Student: The target is the recombination protein NinG from Enterobacterales: MTRKEKERAERRDLKARKVALKTKPQWRSEAQAAFNRYVRLRDAGKPCISCGRLPEQKFGGTMDCGHYRTRGAAAHLAFNLHNTAAQCVYCNRDRDGAQKAFEQGLIERIGAEKVEAINNDNSVRRFDIQYLQRIKSIFTRKARALEKRRARQQEAA

The starting minibinder is: NLSDITAELRSEIFDELFEIFRNNGMISPSDESVDEMSDEDRADFLEILLEFYQDYADELEDD

Tutor: Every structure and binding effect we discuss is computed, not measured.

Student: The first step mutates the binder with D41E/D44E/D62A. Asp41 and Asp44 form salt bridges with target Lys142, Asp44 also pairs with target Arg149, and Asp62 grazes target Arg8. How would you characterise the outcome?

Tutor: Greatly impaired binding is predicted, so the starting design remains our reference, the best so far. No reliable complex emerges. Glutamate keeps the charge but adds a carbon, so the salt bridges may depend on reach, though no mutation is isolated.

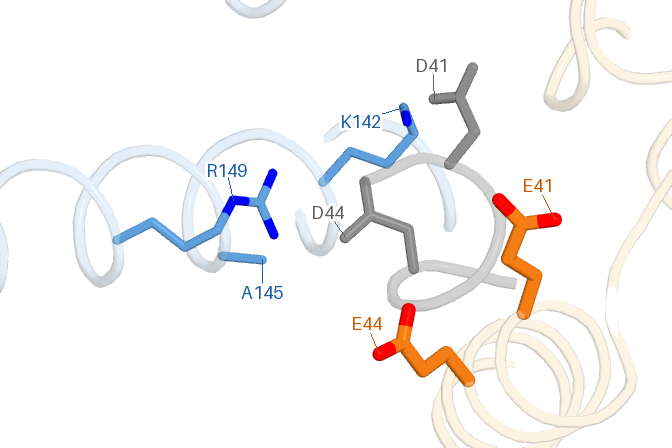
D44E/D41E near target Lys142 and Arg149, with old side chains gray, new ones orange and target residues blue. These views use one predicted model apiece and draw its polar contacts as dashes; the description keeps to bonds found in a majority of the models.

Student: Next is G25A/D44E/E51A/D63Q. Besides Asp44, this changes Gly25, whose backbone hydrogen-bonds to target His82, Glu51, which pairs with target Arg141, and Asp63, which has no steady partner. What happens to predicted affinity?

Tutor: It falls sharply, and the reference stays. The binder cannot be placed with confidence. D44E is shared with the previous step, which makes it a suspect.

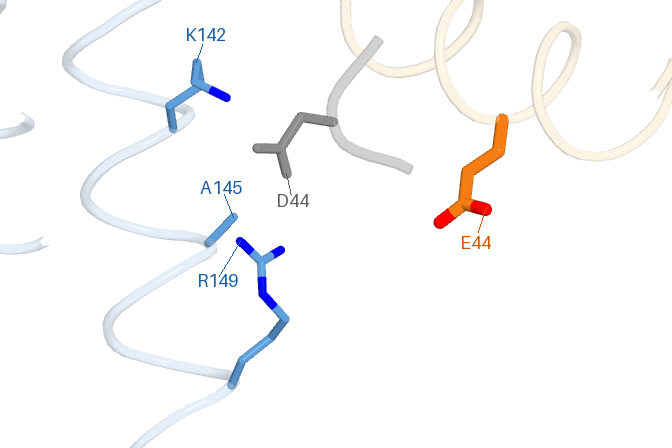
D44E beside target Lys142, Ala145 and Arg149.

Student: How do you rate N23R/N24A/D55E? Asn23 hydrogen-bonds to target Asn80 and Arg125. Asn24 lies against target Phe79 and hydrogen-bonds to target Tyr131 and Leu81. Asp55 brushes target Arg134.

Tutor: Most likely very beneficial, by the prediction, and this becomes the reference. Binder Ala24 keeps the backbone bond to target Leu81, and binder Glu55 gains a salt bridge with target Arg141. Binder Arg23 rests on target Tyr131, though near the like charge of target Arg125, while binder Phe52 loses contact with target Ile138. The longer acid and a small nonpolar residue at 24 may outweigh those costs, but the credit cannot be divided.

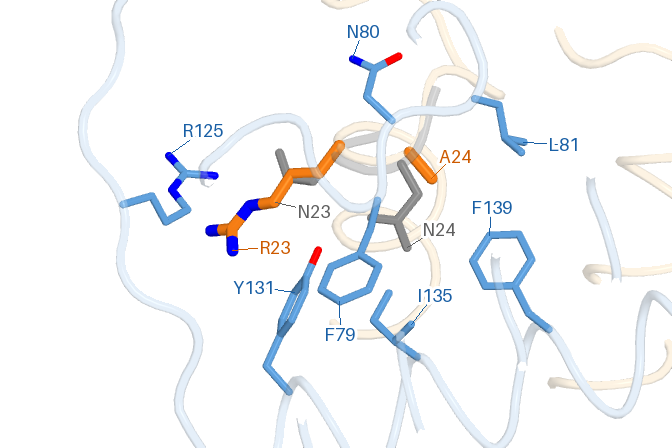
N24A/N23R among target Phe79, Leu81, Arg125 and Tyr131.

Student: E61D/D62M/D63E alters the binder's tail, where Glu61 has no steady contact and both aspartates graze target Arg8. What is the outcome?

Tutor: Essentially unchanged binding is predicted, so the reference stands. None of the new residues engages the target consistently, suggesting that this tail contributes little here.

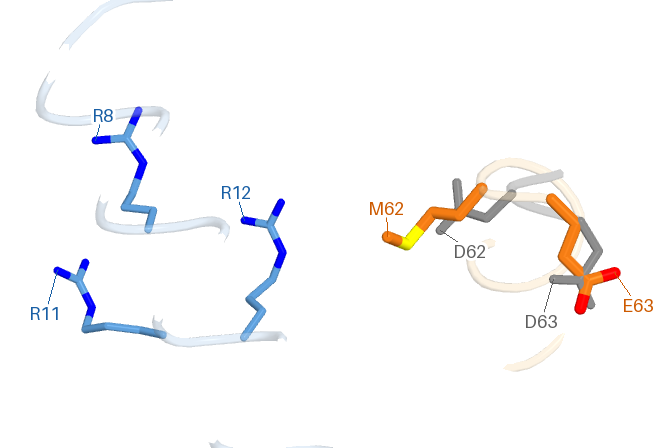
D62M/D63E with target Arg8, Arg11 and Arg12.

Student: E51Q/E55Y/D63N replaces both glutamates that pair with target Arg141, plus the aspartate near target Arg8. How does affinity respond?

Tutor: Predicted affinity drops steeply, and we keep the reference. There is no dependable bound structure. Neutralising both acids plausibly leaves target Arg141 without a countercharge.

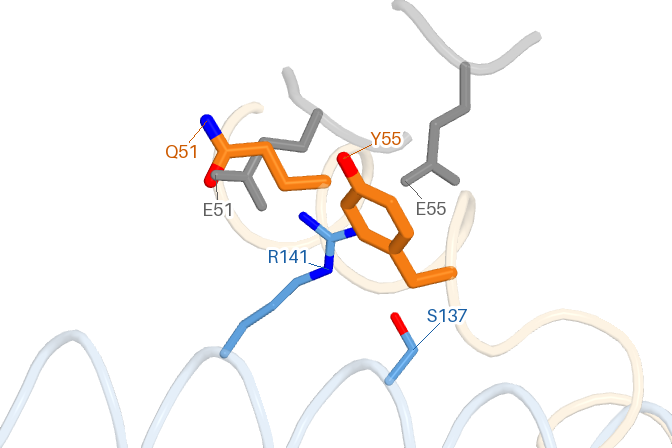
E55Y/E51Q near target Ser137 and Arg141.

Student: Rate A24Y/M26E/I48W/E55Y. Ala24 bonds to the backbone of target Leu81, Met26 lies against target Leu81 and Lys142, Ile48 covers target Ile138 and Arg141, and Glu55 pairs with that arginine.

Tutor: Very harmful to predicted binding, most likely, so nothing carries forward. The binder's position is uncertain. Larger rings may crowd the interface while a charge replaces a nonpolar contact.

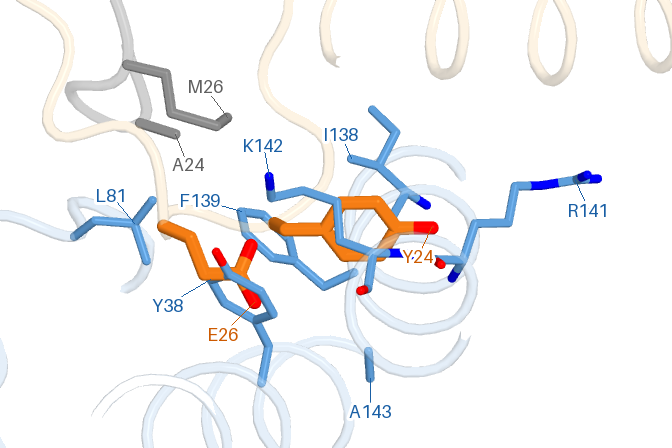
M26E/A24Y near target Leu81, Phe139 and Lys142.

Student: D41E/D44K/F52A changes both acids at target Lys142, and the phenylalanine resting on target Arg134. How does binding fare?

Tutor: It is predicted to be badly impaired, leaving the reference in place. No trustworthy arrangement appears. Binder Lys44 would face target Lys142 and Arg149, so repulsion is a reasonable guess, along with the loss of the ring's packing.

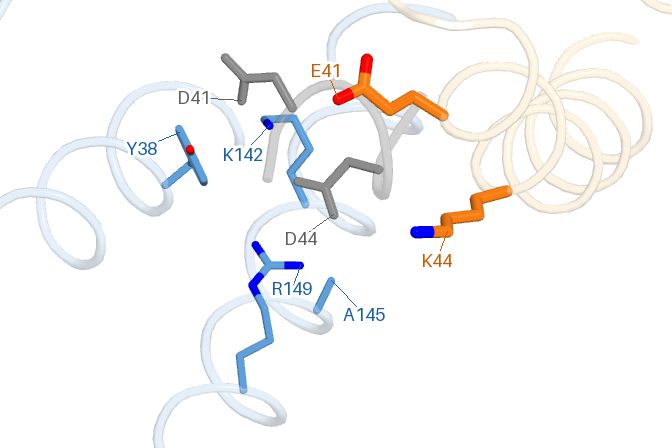
D44K/D41E beside target Lys142 and Arg149.

Student: Describe the affinity change for E16Q/E51D/E55W/D62Y. Glu16 pairs with target Arg134, Glu51 and Glu55 pair with target Arg141, and Asp62 skims target Arg8.

Tutor: Predicted affinity falls a long way, and the reference holds. The binder sits differently. Its Asp51 bridges target Arg134 and Arg141, and its Trp55 lies on target Gln130, Tyr131 and Arg134, but its Gln16 and Tyr62 lack steady partners. The new contacts apparently do not repay the loss of the acids at 16 and 55.

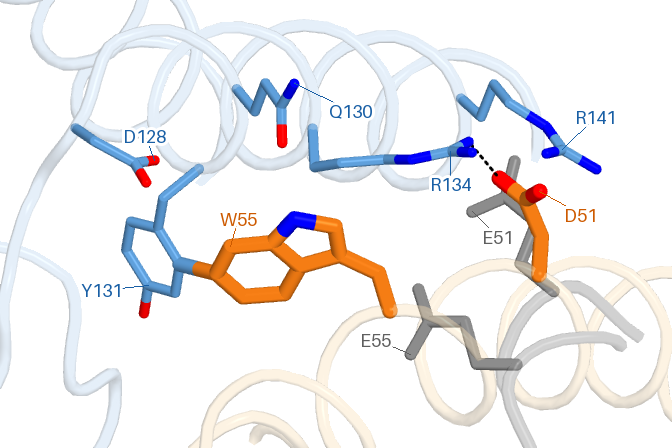
E55W/E51D with target Gln130, Tyr131, Arg134 and Arg141.

Student: How would you rate I13L/M26I/E51A/D63Q? Ile13 has no regular contact, Met26 touches target Leu81 and Lys142, Glu51 pairs with target Arg141, and Asp63 grazes target Arg8.

Tutor: Most likely beneficial to modelled binding, and this is the new reference. Binder Ile26 keeps methionine's partners, while binder Leu13 and Ala51 only brush target Arg134 and Arg141, respectively. Binder Phe52 regains target Ile138, and binder Asp62 pairs with target Arg12. The gain may come from better seating overall, and the Glu51 salt bridge is dispensable in this combination.

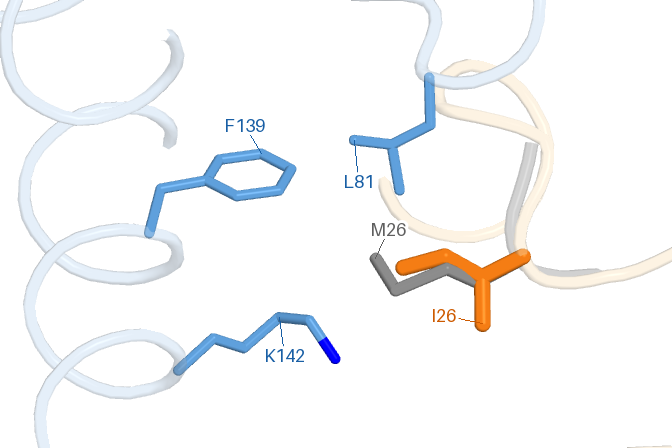
M26I against target Leu81, Phe139 and Lys142.

Student: Consider E40Y/D41W/F52E. Glu40 pairs with target Arg149, Asp41 with target Lys142, and Phe52 covers target Arg134 and Ile138. What is the outcome?

Tutor: Severely impaired binding is predicted, so the reference is retained. Without a credible complex, I can only infer that removing salt bridges and putting a charge beside target Ile138 is costly.

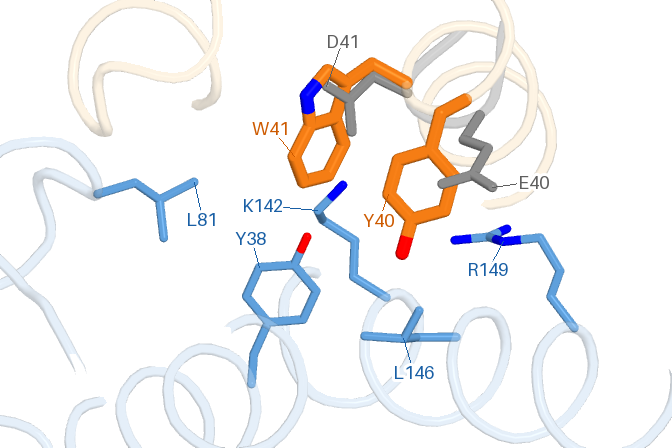
E40Y/D41W near target Lys142, Leu146 and Arg149.

Student: In G25A/S28D/D35E, Gly25 has a backbone bond to target His82, while Ser28 and Asp35 make no lasting contact. What does affinity do?

Tutor: Predicted affinity holds about steady, and the mutations are not kept. The binder shifts, with its Ala25 touching target Asn80 and His82 and bonding to the backbone of target Leu81. Its Asp28 hydrogen-bonds to target Tyr38, touches target Leu81 and pairs with target Arg42, while its Glu35 stays free. These added contacts do not explain the flat result.

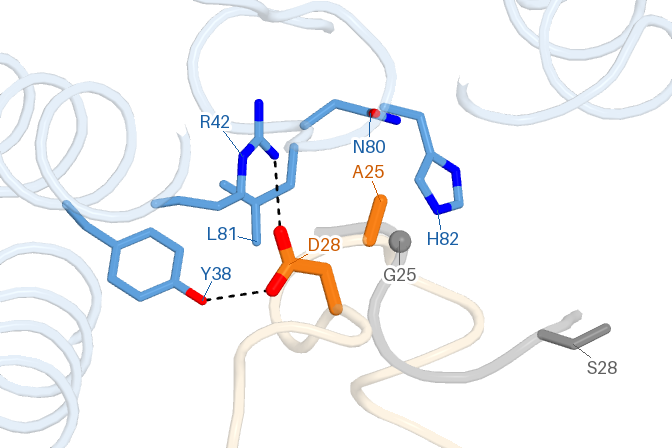
G25A/S28D among target Tyr38, Arg42, Asn80, Leu81 and His82.

Student: Rate L17R/D44E/F52Q/E55Q. Leu17 and Phe52 meet target Ile138, Asp44 bridges target Lys142 and Arg149, and Glu55 pairs with target Arg134 in this reference.

Tutor: Most likely very harmful, as computed, so the reference stays. The binder finds no convincing placement. Polar side chains probably suit target Ile138 poorly, and the suspect D44E is present again.

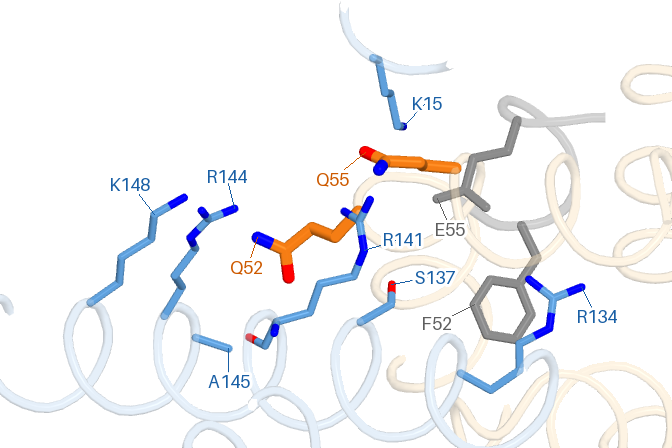
F52Q/E55Q near target Arg134, Ser137 and Arg141.

Student: What about I48D/F52T/Y56I? Ile48 and Phe52 both contact target Ile138, and Tyr56 hydrogen-bonds to target Arg134.

Tutor: Binding is expected to be far weaker, and the reference is unchanged. The complex is unresolved, but smaller, polar residues at 48 and 52 would strip away nonpolar packing, and isoleucine lacks tyrosine's hydroxyl.

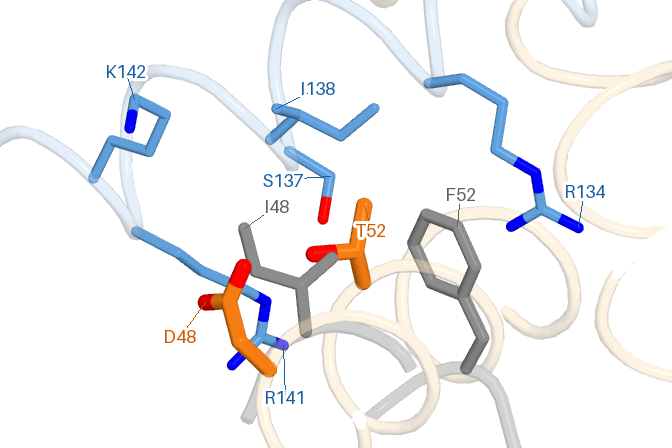
I48D/F52T beside target Arg134, Ile138 and Arg141.

Student: D44W/E47Y/I48H/A51D changes the acid at target Lys142 and Arg149 and the isoleucine on target Ile138. Glu47 and Ala51 lightly touch target Ala145 and Arg141, respectively. How does affinity change?

Tutor: Predicted affinity plunges, and we stay with the reference. No binding mode is well supported. Restoring an acid at 51 seemingly cannot offset the accompanying changes in charge and packing.

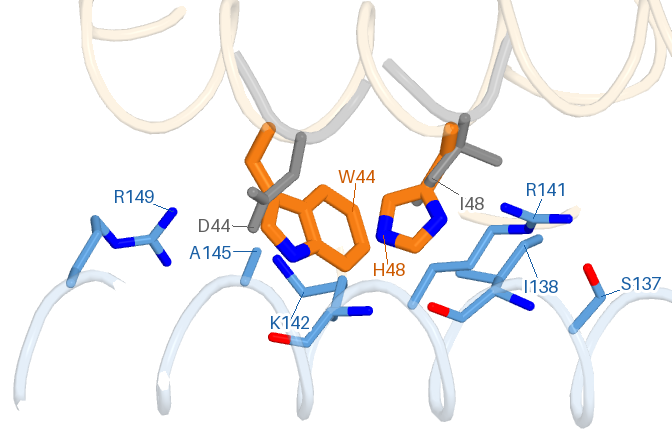
D44W/I48H near target Ile138, Lys142 and Arg149.

Student: How do you rate L13W/A24F/A51W? Leu13 and Ala51 graze target Arg134 and Arg141, and Ala24 has its backbone bond to target Leu81.

Tutor: Very harmful to predicted binding, most likely, so it is set aside. Binder Phe24 keeps that bond and nestles against target Phe79, Tyr131, Ile135 and Phe139. Binder Trp51 lies on target Ser137 and Arg141, while binder Trp13 finds no steady partner. However, binder Leu17 loses target Ile138, and binder Ile20 and Glu55 lose target Arg134. The rings may prop the existing interface open.

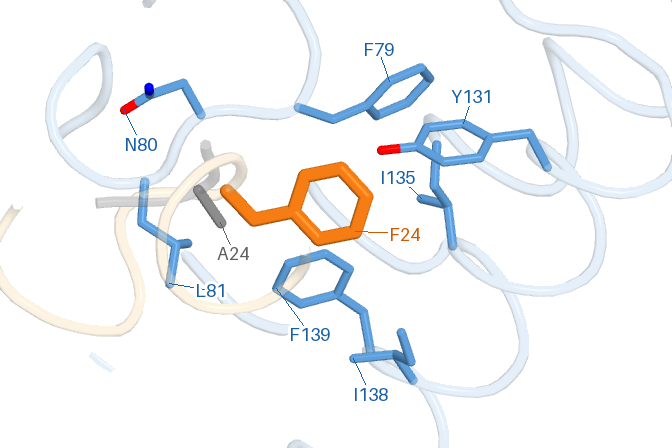
A24F among target Phe79, Tyr131, Ile135 and Phe139.

Student: Characterise I20L/F21E/A24F/Y56D. Ile20 sits against target Tyr131, Arg134 and Ile138, and Phe21 brushes that isoleucine. Ala24 and Tyr56 hydrogen-bond to target Leu81 and Arg134, respectively.

Tutor: Strongly impaired binding is predicted, and the reference remains. No reliable contacts can be read. Bulk at 24 may again interfere, and binder Glu21 would bring charge toward a nonpolar patch.

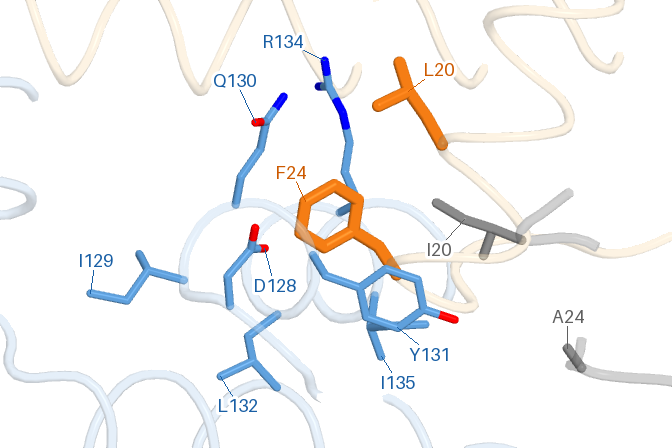
A24F/I20L near target Tyr131, Arg134 and Ile135.

Student: Describe the effect of F21L/D44L/E55L/D62P. Phe21 grazes target Ile138. Asp44 pairs with target Lys142 and Arg149, Glu55 with target Arg134, and Asp62 with target Arg12.

Tutor: Predicted affinity falls heavily, so the reference stands. The binder has no clear position, plausibly because it loses several acids that complement this basic surface.

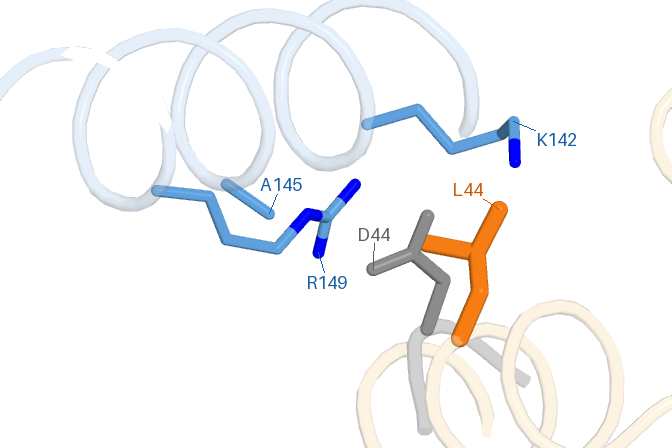
D44L beside target Lys142, Ala145 and Arg149.

Student: Which design is best overall?

Tutor: The one carrying N23R/N24A/D55E and I13L/M26I/E51A/D63Q. It has a confidently modelled interface and is predicted to bind far better than the start: NLSDITAELRSELFDELFEIFRRAGIISPSDESVDEMSDEDRADFLEILLAFYQEYADELEDQ

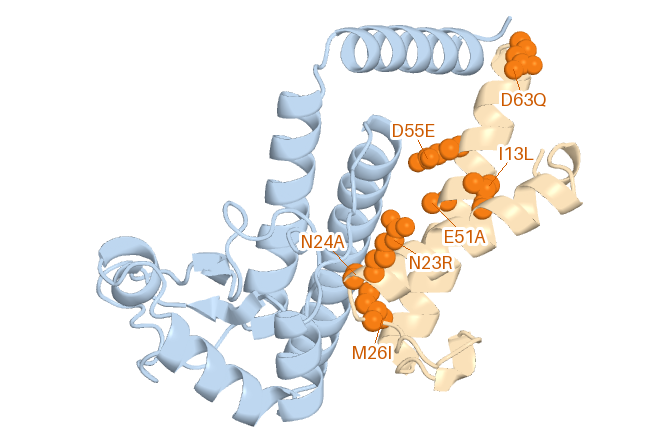
The final complex, with the target pale blue, the binder pale orange and side chains that differ from the start as orange spheres.

Student: So what does this target want from a binder?

Tutor: The predictions favor a nonpolar centre bordered by acids. Binder Leu17, Ile20, Ile48 and Phe52 gather around target Ile138, and binder Ile26 rests on target Leu81 and Lys142. Binder Glu40, Asp41 and Asp44 balance target Lys142 and Arg149, while binder Glu16, Glu55 and Tyr56 hold target Arg134. The small binder residues Ala24 and Gly25 offer backbone bonds to target Leu81 and His82. The tail's acids reach target Arg8 and Arg12, but seem less important.

The predictions disfavor designs that replace binder Asp44, even with glutamate, make the centre polar, neutralise position 55, or put large rings at 24 or 48. Because mutations always come in groups here, each of these is an inference. Keeping the central packing and its surrounding salt bridges appears to matter more than adding contacts.